# Fitting a helical minibinder to a DUF2059 protein

How do you grip a surface that is mostly greasy but interrupted by polar groups? Our site is built largely from helices, with leucines, methionines and phenylalanines lying beside glutamines and an arginine. A partner must cover the hydrocarbon without stranding groups that would rather hydrogen-bond to water.

The target is a DUF2059 domain-containing protein from Labrys, possibly just one domain of it. Every structure and every change in binding here is a computational prediction, unconfirmed by measurement.

Here is the target: MLRLRTACLGLAFAFIGVNSLHADDAGRLAQAKEIIVLARTTDNMRKLFPTFLSQMKPMLMRQGADEKTAVEFSKRFAERLDKDLDKFVDLAAQVYAREFSEEDLANLIAFYKSPTGQKMVEKQPVIAQFMATVGMRWGQQVGSEVMGEYLKERAGNKSATP

And here is our starting minibinder, 90 residues long: MDELERFMEEAGFSEETKRRARKIAEDARDEALRSPLYAEVLQRVSRRLDEFAREARASGDSPKSVQMLVLMLYIKAFFYALGAVAAGLS

Predicted structure:
Amino acid sequence: MLRLRTACLGLAFAFIGVNSLHADDAGRLAQAKEIIVLARTTDNMRKLFPTFLSQMKPMLMRQGADEKTAVEFSKRFAERLDKDLDKFVDLAAQVYAREFSEEDLANLIAFYKSPTGQKMVEKQPVIAQFMATVGMRWGQQVGSEVMGEYLKERAGNKSATP
Amino acid sequence: MDELERFMEEAGFSEETKRRARKIAEDARDEALRSPLYAEVLQRVSRRLDEFAREARASGDSPKSVQMLVLMLYIKAFFYALGAVAAGLS
């Protein structure tokens, strides 16, 4: 029981380690946070919470937890996710501030404020979905063509590959 | 420090169980990077964890330790998906 609580808390935010960012660049951190807001990052993250939480209770019960324990843990996890989202934004902003100059961040803000930038943000999920399909189809076609060429070559030449 | 690896060592899981656990986490990460359908990724991970748990218990691993390991793997898959959302990859 105690190990379960400790391990779950330890996993929640082990994702990002930031300890070498220049502490005197609060301006770049503020720019990075603005980009995260304009890109609707936390809105998109919140959309995943219901799916995750709805499966946690039945998963725990399938593994032997009683219903009361599974409900309480799921509720506590949900409250922690919602409460700590601002902390995630701060950590994510440090990644942006590390990777981009002040000029880059200013240009990104200007882009995300533009009508085209906002349309890109709106359309990104649909584009990503279709691009995954495009990549899969392309990979299947390339694989089929390469295998066919290889098999023809082997059928015409038993002694070796070219 | 990786909490999953520390737990698996302390709980004394076999090397085969640890290998399977790492693969589930790696596959979840890779699927989250390839697919914007994160709900489906989490559903697939959940189903793999049911099979994984049955195999681990059948090989003699403690039901309590397996329960904790399954939970840790599901949470890890969730944070991979969440990180992919945050990075704008899908």

The binder meets the target mainly through helices 3 and 4. Edited residues always belong to the binder, and we compare each mutant with the baseline, the best design so far.

## 1. Tyr38 to Ala and Gln43 to Arg

We begin on helix 3, where Tyr38 rests on the target's Leu48 and Gln43 grazes its Gln55. The mutant's interaction is predicted to gain strength over the starting design, so both edits go forward.

Ala38 still reaches Leu48, suggesting that the ring is dispensable, while Arg43 only brushes the target's Thr51 and Gln55. Binder Leu42, Tyr74 and Ala86 add packing on target Thr51, Met56 and Met45 respectively, although binder Ser46 loses a hydrogen bond to target Arg62. The helices may sit more snugly, but we cannot credit either edit alone.

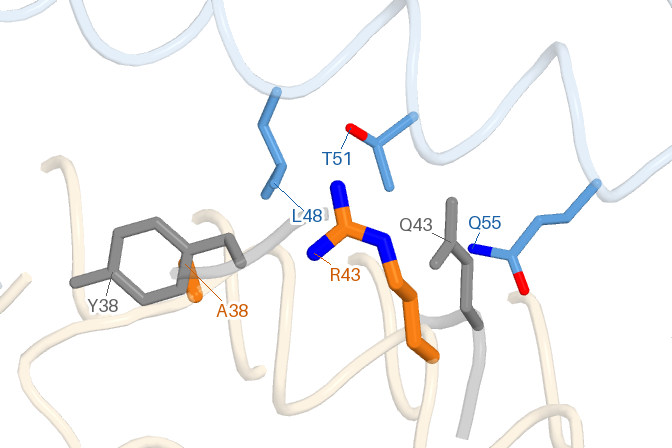
Tyr38 to Ala and Gln43 to Arg near target Leu48, Thr51 and Gln55, with old side chains gray, new ones orange and target residues blue. The close-ups each come from a single predicted structure, whose polar contacts are dashed; the discussion ignores those that don't recur across predictions.

## 2. Tyr74 to Met and Ile75 to Leu

On helix 4, Tyr74 lies against the target's Phe52, Met56 and Met59 and hydrogen-bonds to the Phe52 backbone. Ile75 touches target Phe52 and Phe77. The modelled complex binds less tightly than the baseline, which we keep.

Leu75 has the same partners as isoleucine. Met74 trades Met56 for target Gln55 and loses the hydrogen bond, and binder Gln67 loses its bond to the target's Gln63 backbone. Methionine is greasy enough, but probably cannot replace a rigid ring tipped with a hydroxyl.

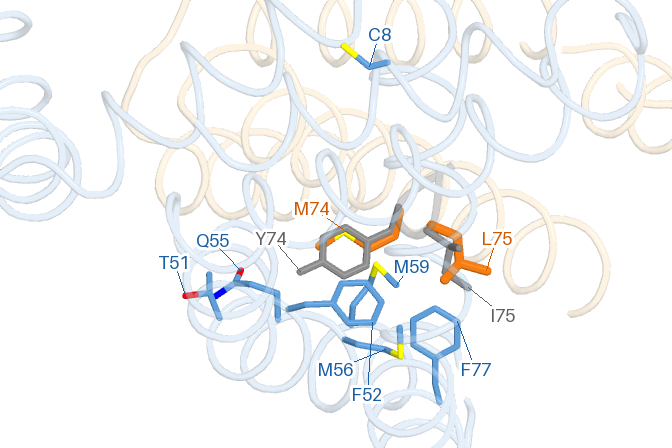
Tyr74 to Met and Ile75 to Leu, with target Phe52, Gln55, Met56, Met59 and Phe77.

## 3. Phe78 to Leu and Ala86 to Phe

Further along helix 4, Phe78 nestles among the target's Leu48, Phe49, Phe52 and Leu81, and Ala86 meets its Met45 and Phe88. Our calculations indicate that these edits strongly disfavor complex formation, so we drop them.

Leu78 retains only Phe52 and Leu81. Phe86 leaves the alanine's partners for target Ile36, Thr41, Ala92 and Tyr96. We may be underfilling one hollow while overfilling another.

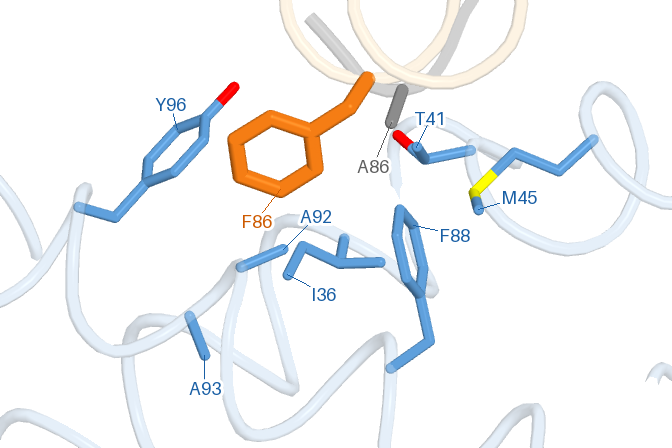
Ala86 to Phe, with target Ile36, Thr41, Met45, Phe88, Ala92 and Tyr96.

## 4. Val70 to Ala and Tyr74 to Val

Val70, on helix 4, covers the target's Met59 and Gln63, a turn away from where Tyr74 meets its Phe52, Met56 and Met59. Here we compute far weaker binding, and the baseline stands.

Ala70 hardly reaches Met59, and Val74 gives up both Met56 and the backbone hydrogen bond. Shrinking neighbors together likely leaves the target's methionines poorly covered.

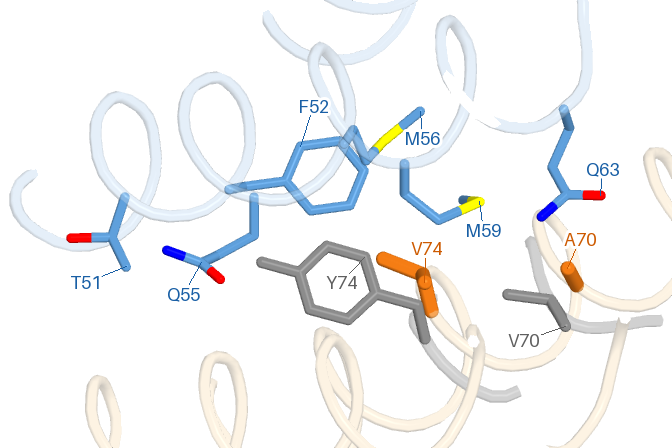
Val70 to Ala and Tyr74 to Val, with target Phe52, Met56, Met59 and Gln63.

## 5. Pro36 to Phe and Gln67 to Tyr

Pro36, in the loop before helix 3, sits on the target's Ala128 and Ala132. Gln67, on helix 4, leans on target Gln63 and hydrogen-bonds to its backbone. The predicted interaction loses a great deal of strength against the baseline, and neither edit stays.

This mutant cannot be placed reliably on the target, so we have no contacts to interpret. Either ring might be too bulky, but that is conjecture.

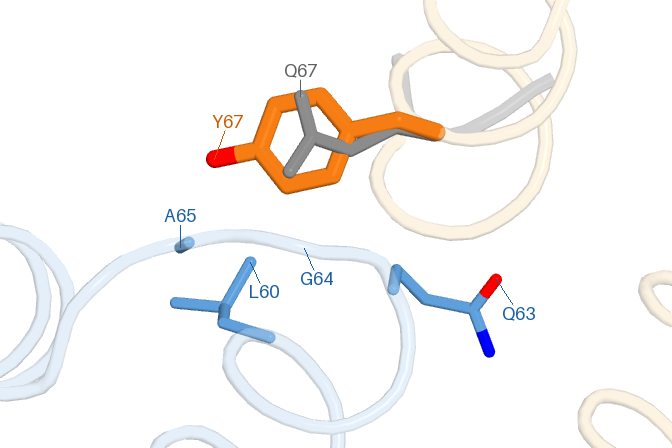
Gln67 to Tyr, with target Leu60, Gln63, Gly64 and Ala65.

## 6. Leu37 to Phe and Ile75 to Val

Leu37, in that same loop, touches the target's Gln129 and Ala132, while Ile75 meets its Phe52 and Phe77. The complex is expected to bind more tightly than the baseline, and we carry both edits forward.

Phe37 keeps only Gln129, and Val75 keeps both aromatic partners. Valine evidently suffices to reach them, but the contacts do not explain the gain.

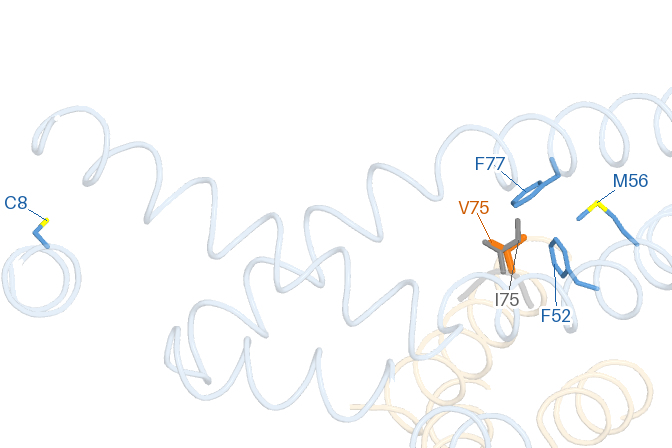
Ile75 to Val, with target Cys8, Phe52, Met56 and Phe77.

## 7. Gln67 to Pro and Met68 to Leu

Back on helix 4, Gln67 bonds to the target's Gln63 backbone, while Met68 has no lasting partner. By our calculations, the pair disfavors complex formation, so the baseline is unchanged.

Pro67 still touches Gln63 but cannot donate a hydrogen bond. Leu68 finds target Leu4, and binder Val75 slips off target Phe52. The lost bond is a plausible cost, as is proline's constraint on the helix.

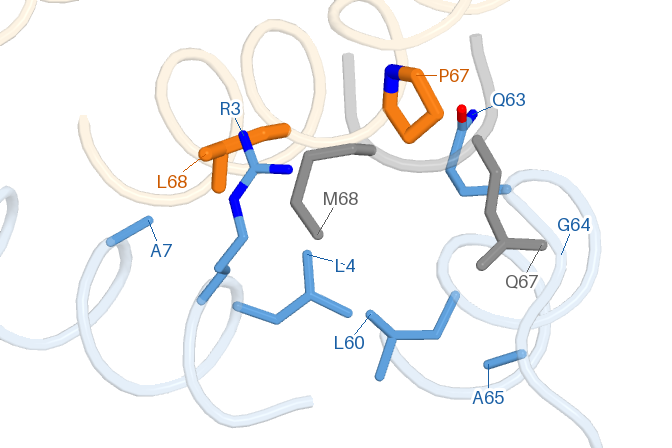
Gln67 to Pro and Met68 to Leu, with target Leu4, Ala7, Leu60 and Gln63.

## 8. Leu49 to Phe and Tyr74 to Gln

Leu49, on helix 3, just skims the target's Met59, which Tyr74 covers along with target Phe52 and Met56. Computed binding is much weaker, and we discard both edits.

Phe49 now presses on Met59. Gln74 keeps tyrosine's packing partners but shifts its hydrogen bond to the target's Gln55 backbone, while binder Val75 trades target Phe52 for Cys8. An amide is probably a poor substitute for a ring in such oily surroundings, though Phe49 may also crowd the site.

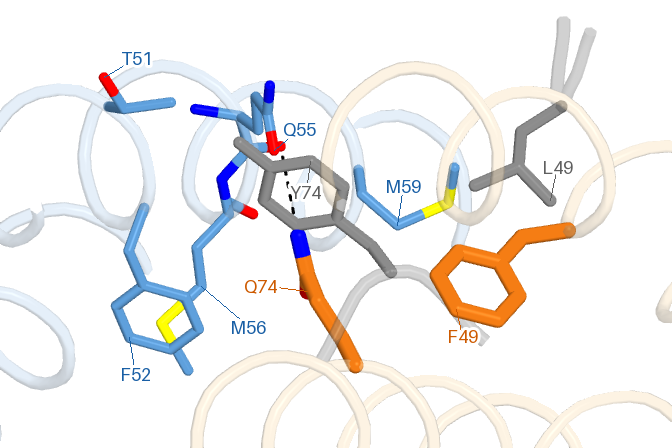
Leu49 to Phe and Tyr74 to Gln, with target Phe52, Gln55, Met56 and Met59.

## 9. Gly88 to Tyr and Leu89 to Ile

Gly88 ends helix 4, barely within reach of the target's Gln124, and Leu89, just beyond it, rests on target Thr41. The modelled interaction falls far short of the baseline's strength, so we leave these edits behind.

Both new residues make backbone hydrogen bonds with Gln124, and Ile89 moves to target Asn44. But the whole binder shifts, pulling its Pro36, Phe37 and Ala86 off target Ala128, Gln129 and Phe88 respectively. Local gains seem to come at the expense of the overall fit.

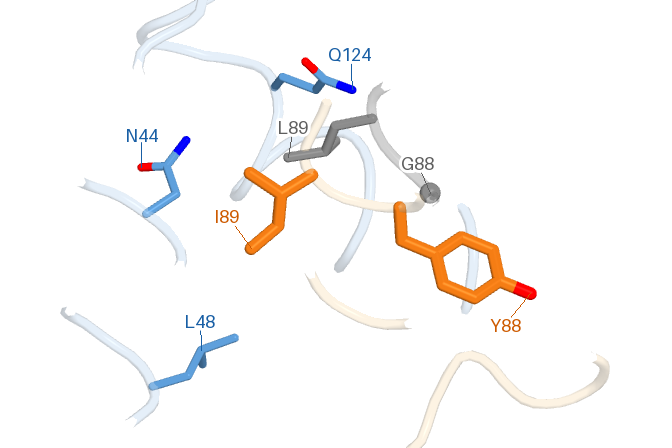
Gly88 to Tyr and Leu89 to Ile, with the old binder laid onto the new pose beside target Asn44, Leu48 and Gln124.

## 10. Leu42 to Gln and Leu71 to Lys

Leu42, on helix 3, spans the target's Leu48, Thr51 and Phe52, and Leu71, on helix 4, meets its Leu60. The predicted complex is much less tight than the baseline, which remains in place.

Gln42 holds only Phe52, and Lys71 lies against target Leu4 and Leu60. Neither finds a hydrogen-bonding partner on the target, so we are probably stripping water from polar groups and giving nothing back.

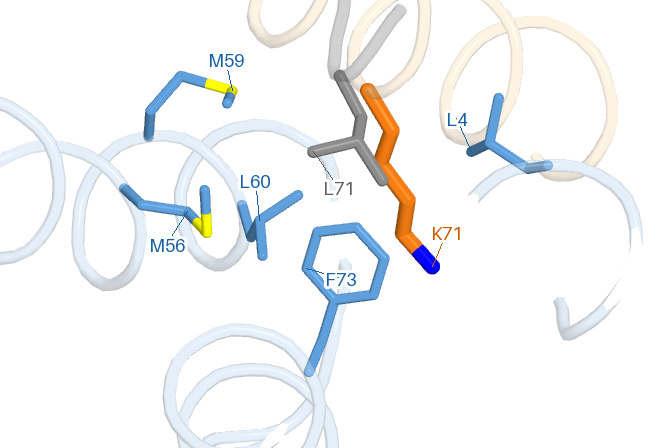
Leu71 to Lys, with target Leu4, Met56, Met59, Leu60 and Phe73.

## 11. Ala53 to Lys and Ala86 to Gln

Ala53, on helix 3, lightly touches the target's Gln63, while Ala86 tucks against its Met45 and Phe88. Our calculations weigh heavily against complex formation with these edits, and we keep neither.

No trustworthy binding arrangement emerges, so the cause is uncertain. Tight space at position 86 would fit both this mutant and the earlier phenylalanine.

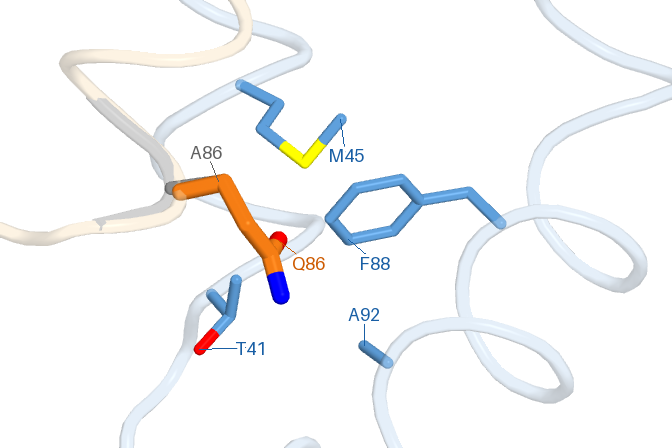
Ala86 to Gln, with the mutant laid onto the earlier design's pose beside target Thr41, Met45, Phe88 and Ala92.

## 12. Gln67 to Leu and Val85 to Lys

These edits sit toward opposite ends of helix 4, where Gln67 bonds to the target's Gln63 backbone and Val85 covers its Asn44 and Met45. We compute weaker binding and stay with the baseline.

Leu67 touches target Leu60 and Gln63 but forfeits the hydrogen bond, as proline did. Lys85 loses Met45, and binder Leu82 loses target Leu48. Added grease at one end apparently cannot cover these losses.

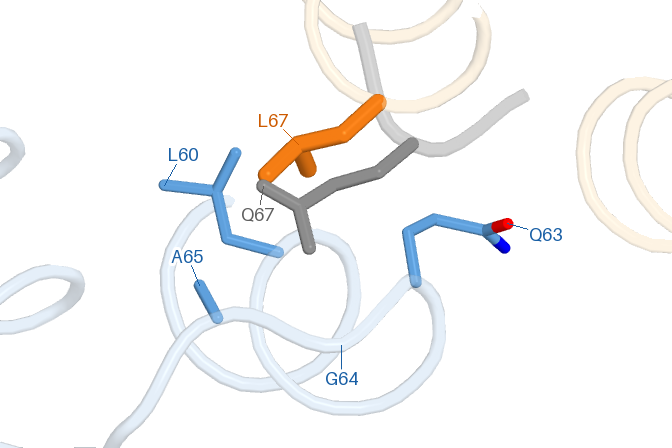
Gln67 to Leu, with target Leu60, Gln63, Gly64 and Ala65.

## 13. Ser46 to Val and Ala53 to Gly

On helix 3, Ser46 makes only glancing contact with the target's Gln55 and Arg62, as Ala53 does with its Gln63. The interaction is predicted to gain strength, making this mutant our baseline.

Val46 settles onto target Gln55 and Met59, while Gly53 remains marginal. Binder Leu49 gains a backbone hydrogen bond to target Gln63, and binder Arg57 now packs against that glutamine. Valine may fill a gap while glycine lets the helix approach more closely.

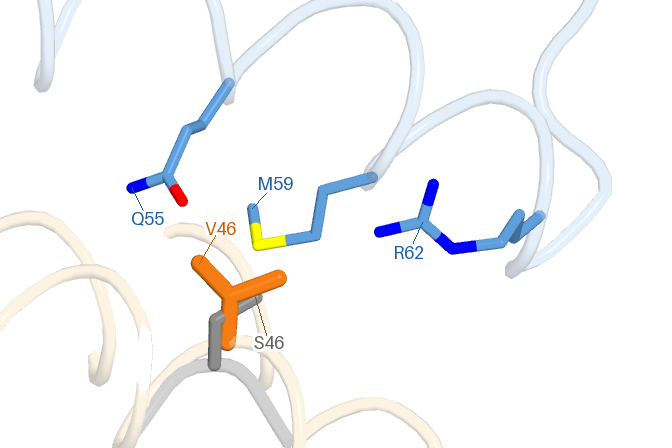
Ser46 to Val, with target Gln55, Met59 and Arg62.

## 14. Ala38 to Ile and Phe78 to Val

Ala38 touches the target's Leu48, which Phe78 also contacts along with target Phe49, Phe52 and Leu81. The modelled complex binds less tightly than the baseline, so both edits are set aside.

Ile38 gains no partner, and Val78 reaches only target Phe52 and Phe77. Binder Ala39 and Leu42 also lose target Thr51, and Leu42 comes off Leu48. As with leucine, a smaller residue at 78 seems unable to span the hollow, and Ile38 may also nudge helix 3 away.

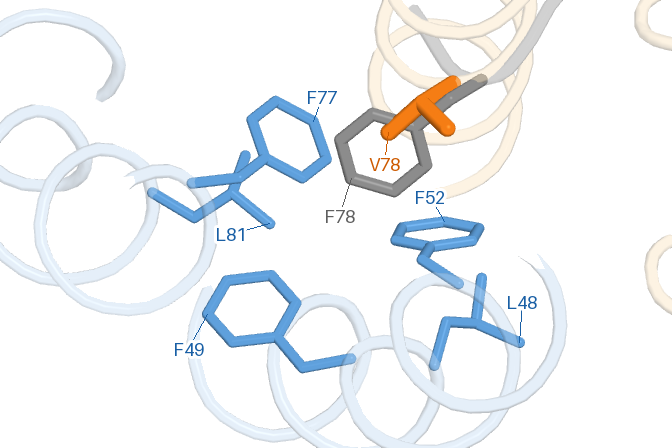
Phe78 to Val, with target Leu48, Phe49, Phe52, Phe77 and Leu81.

## 15. Pro36 to Gly and Val46 to Ser

Pro36 rests on the target's Ala128 and Ala132, and Val46 on its Gln55 and Met59. Computed binding is weaker, and the baseline holds.

Gly36 scarcely touches the alanines and presumably loosens the loop. Ser46 hydrogen-bonds to target Arg62 but gives up valine's packing, and binder Arg57 no longer packs on target Gln63. This fits a preference for valine, although the loop edit prevents a clean test.

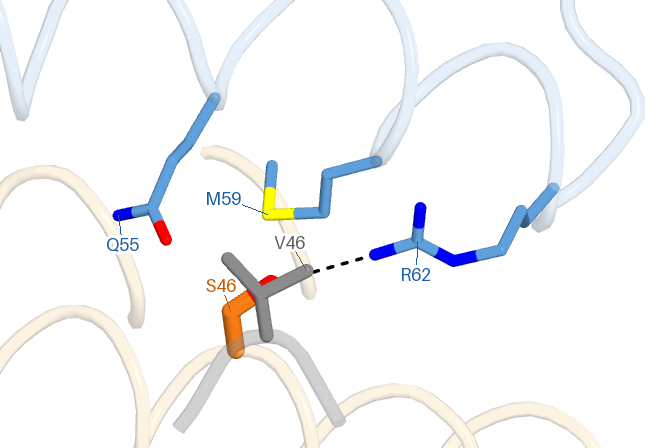
Val46 to Ser, with target Gln55, Met59 and Arg62.

## What this target wants

Our best design is mutant 13, carrying Leu37 to Phe, Tyr38 to Ala, Gln43 to Arg, Ser46 to Val, Ala53 to Gly and Ile75 to Val. Its interface is confidently modelled, and it is predicted to bind far better than the starting design.

Here is its sequence: MDELERFMEEAGFSEETKRRARKIAEDARDEALRSPFAAEVLRRVVRRLDEFGREARASGDSPKSVQMLVLMLYVKAFFYALGAVAAGLS

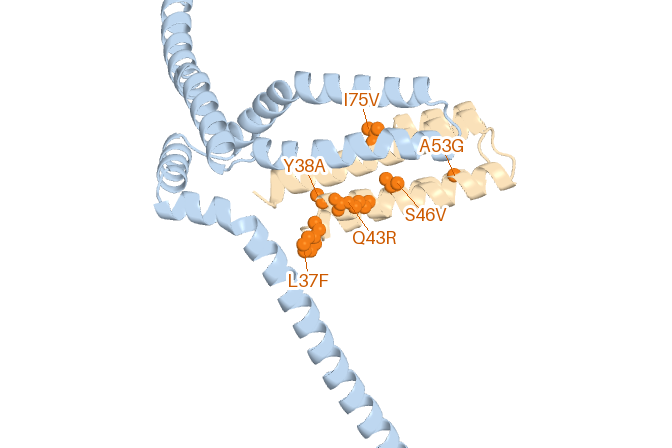
The whole final complex, with the target pale blue, the binder pale orange and side chains that differ from the start shown as orange spheres.

Because edits came in pairs, preferences at single positions remain inferences. The predictions favor an aromatic core on helix 4, with binder Phe78 among the target's Leu48, Phe49, Phe52 and Leu81, and binder Tyr74 combining methionine packing with a hydrogen bond to the target's Phe52 backbone. Around that core they favor aliphatic side chains: leucine at binder positions 42, 71 and 82, and valine at 46, 70, 75 and 85.

At the polar rim, the favored binder uses Gln67 and Arg57 to hydrogen-bond with target Gln63, and Asp50 to form a salt bridge with target Arg62. It keeps proline at 36 and small residues at 38, 53, 86 and 88. The predictions argue against shrinking the core rings, putting polar groups on the greasy face, removing the amide at 67, or adding bulk near the far end of helix 4.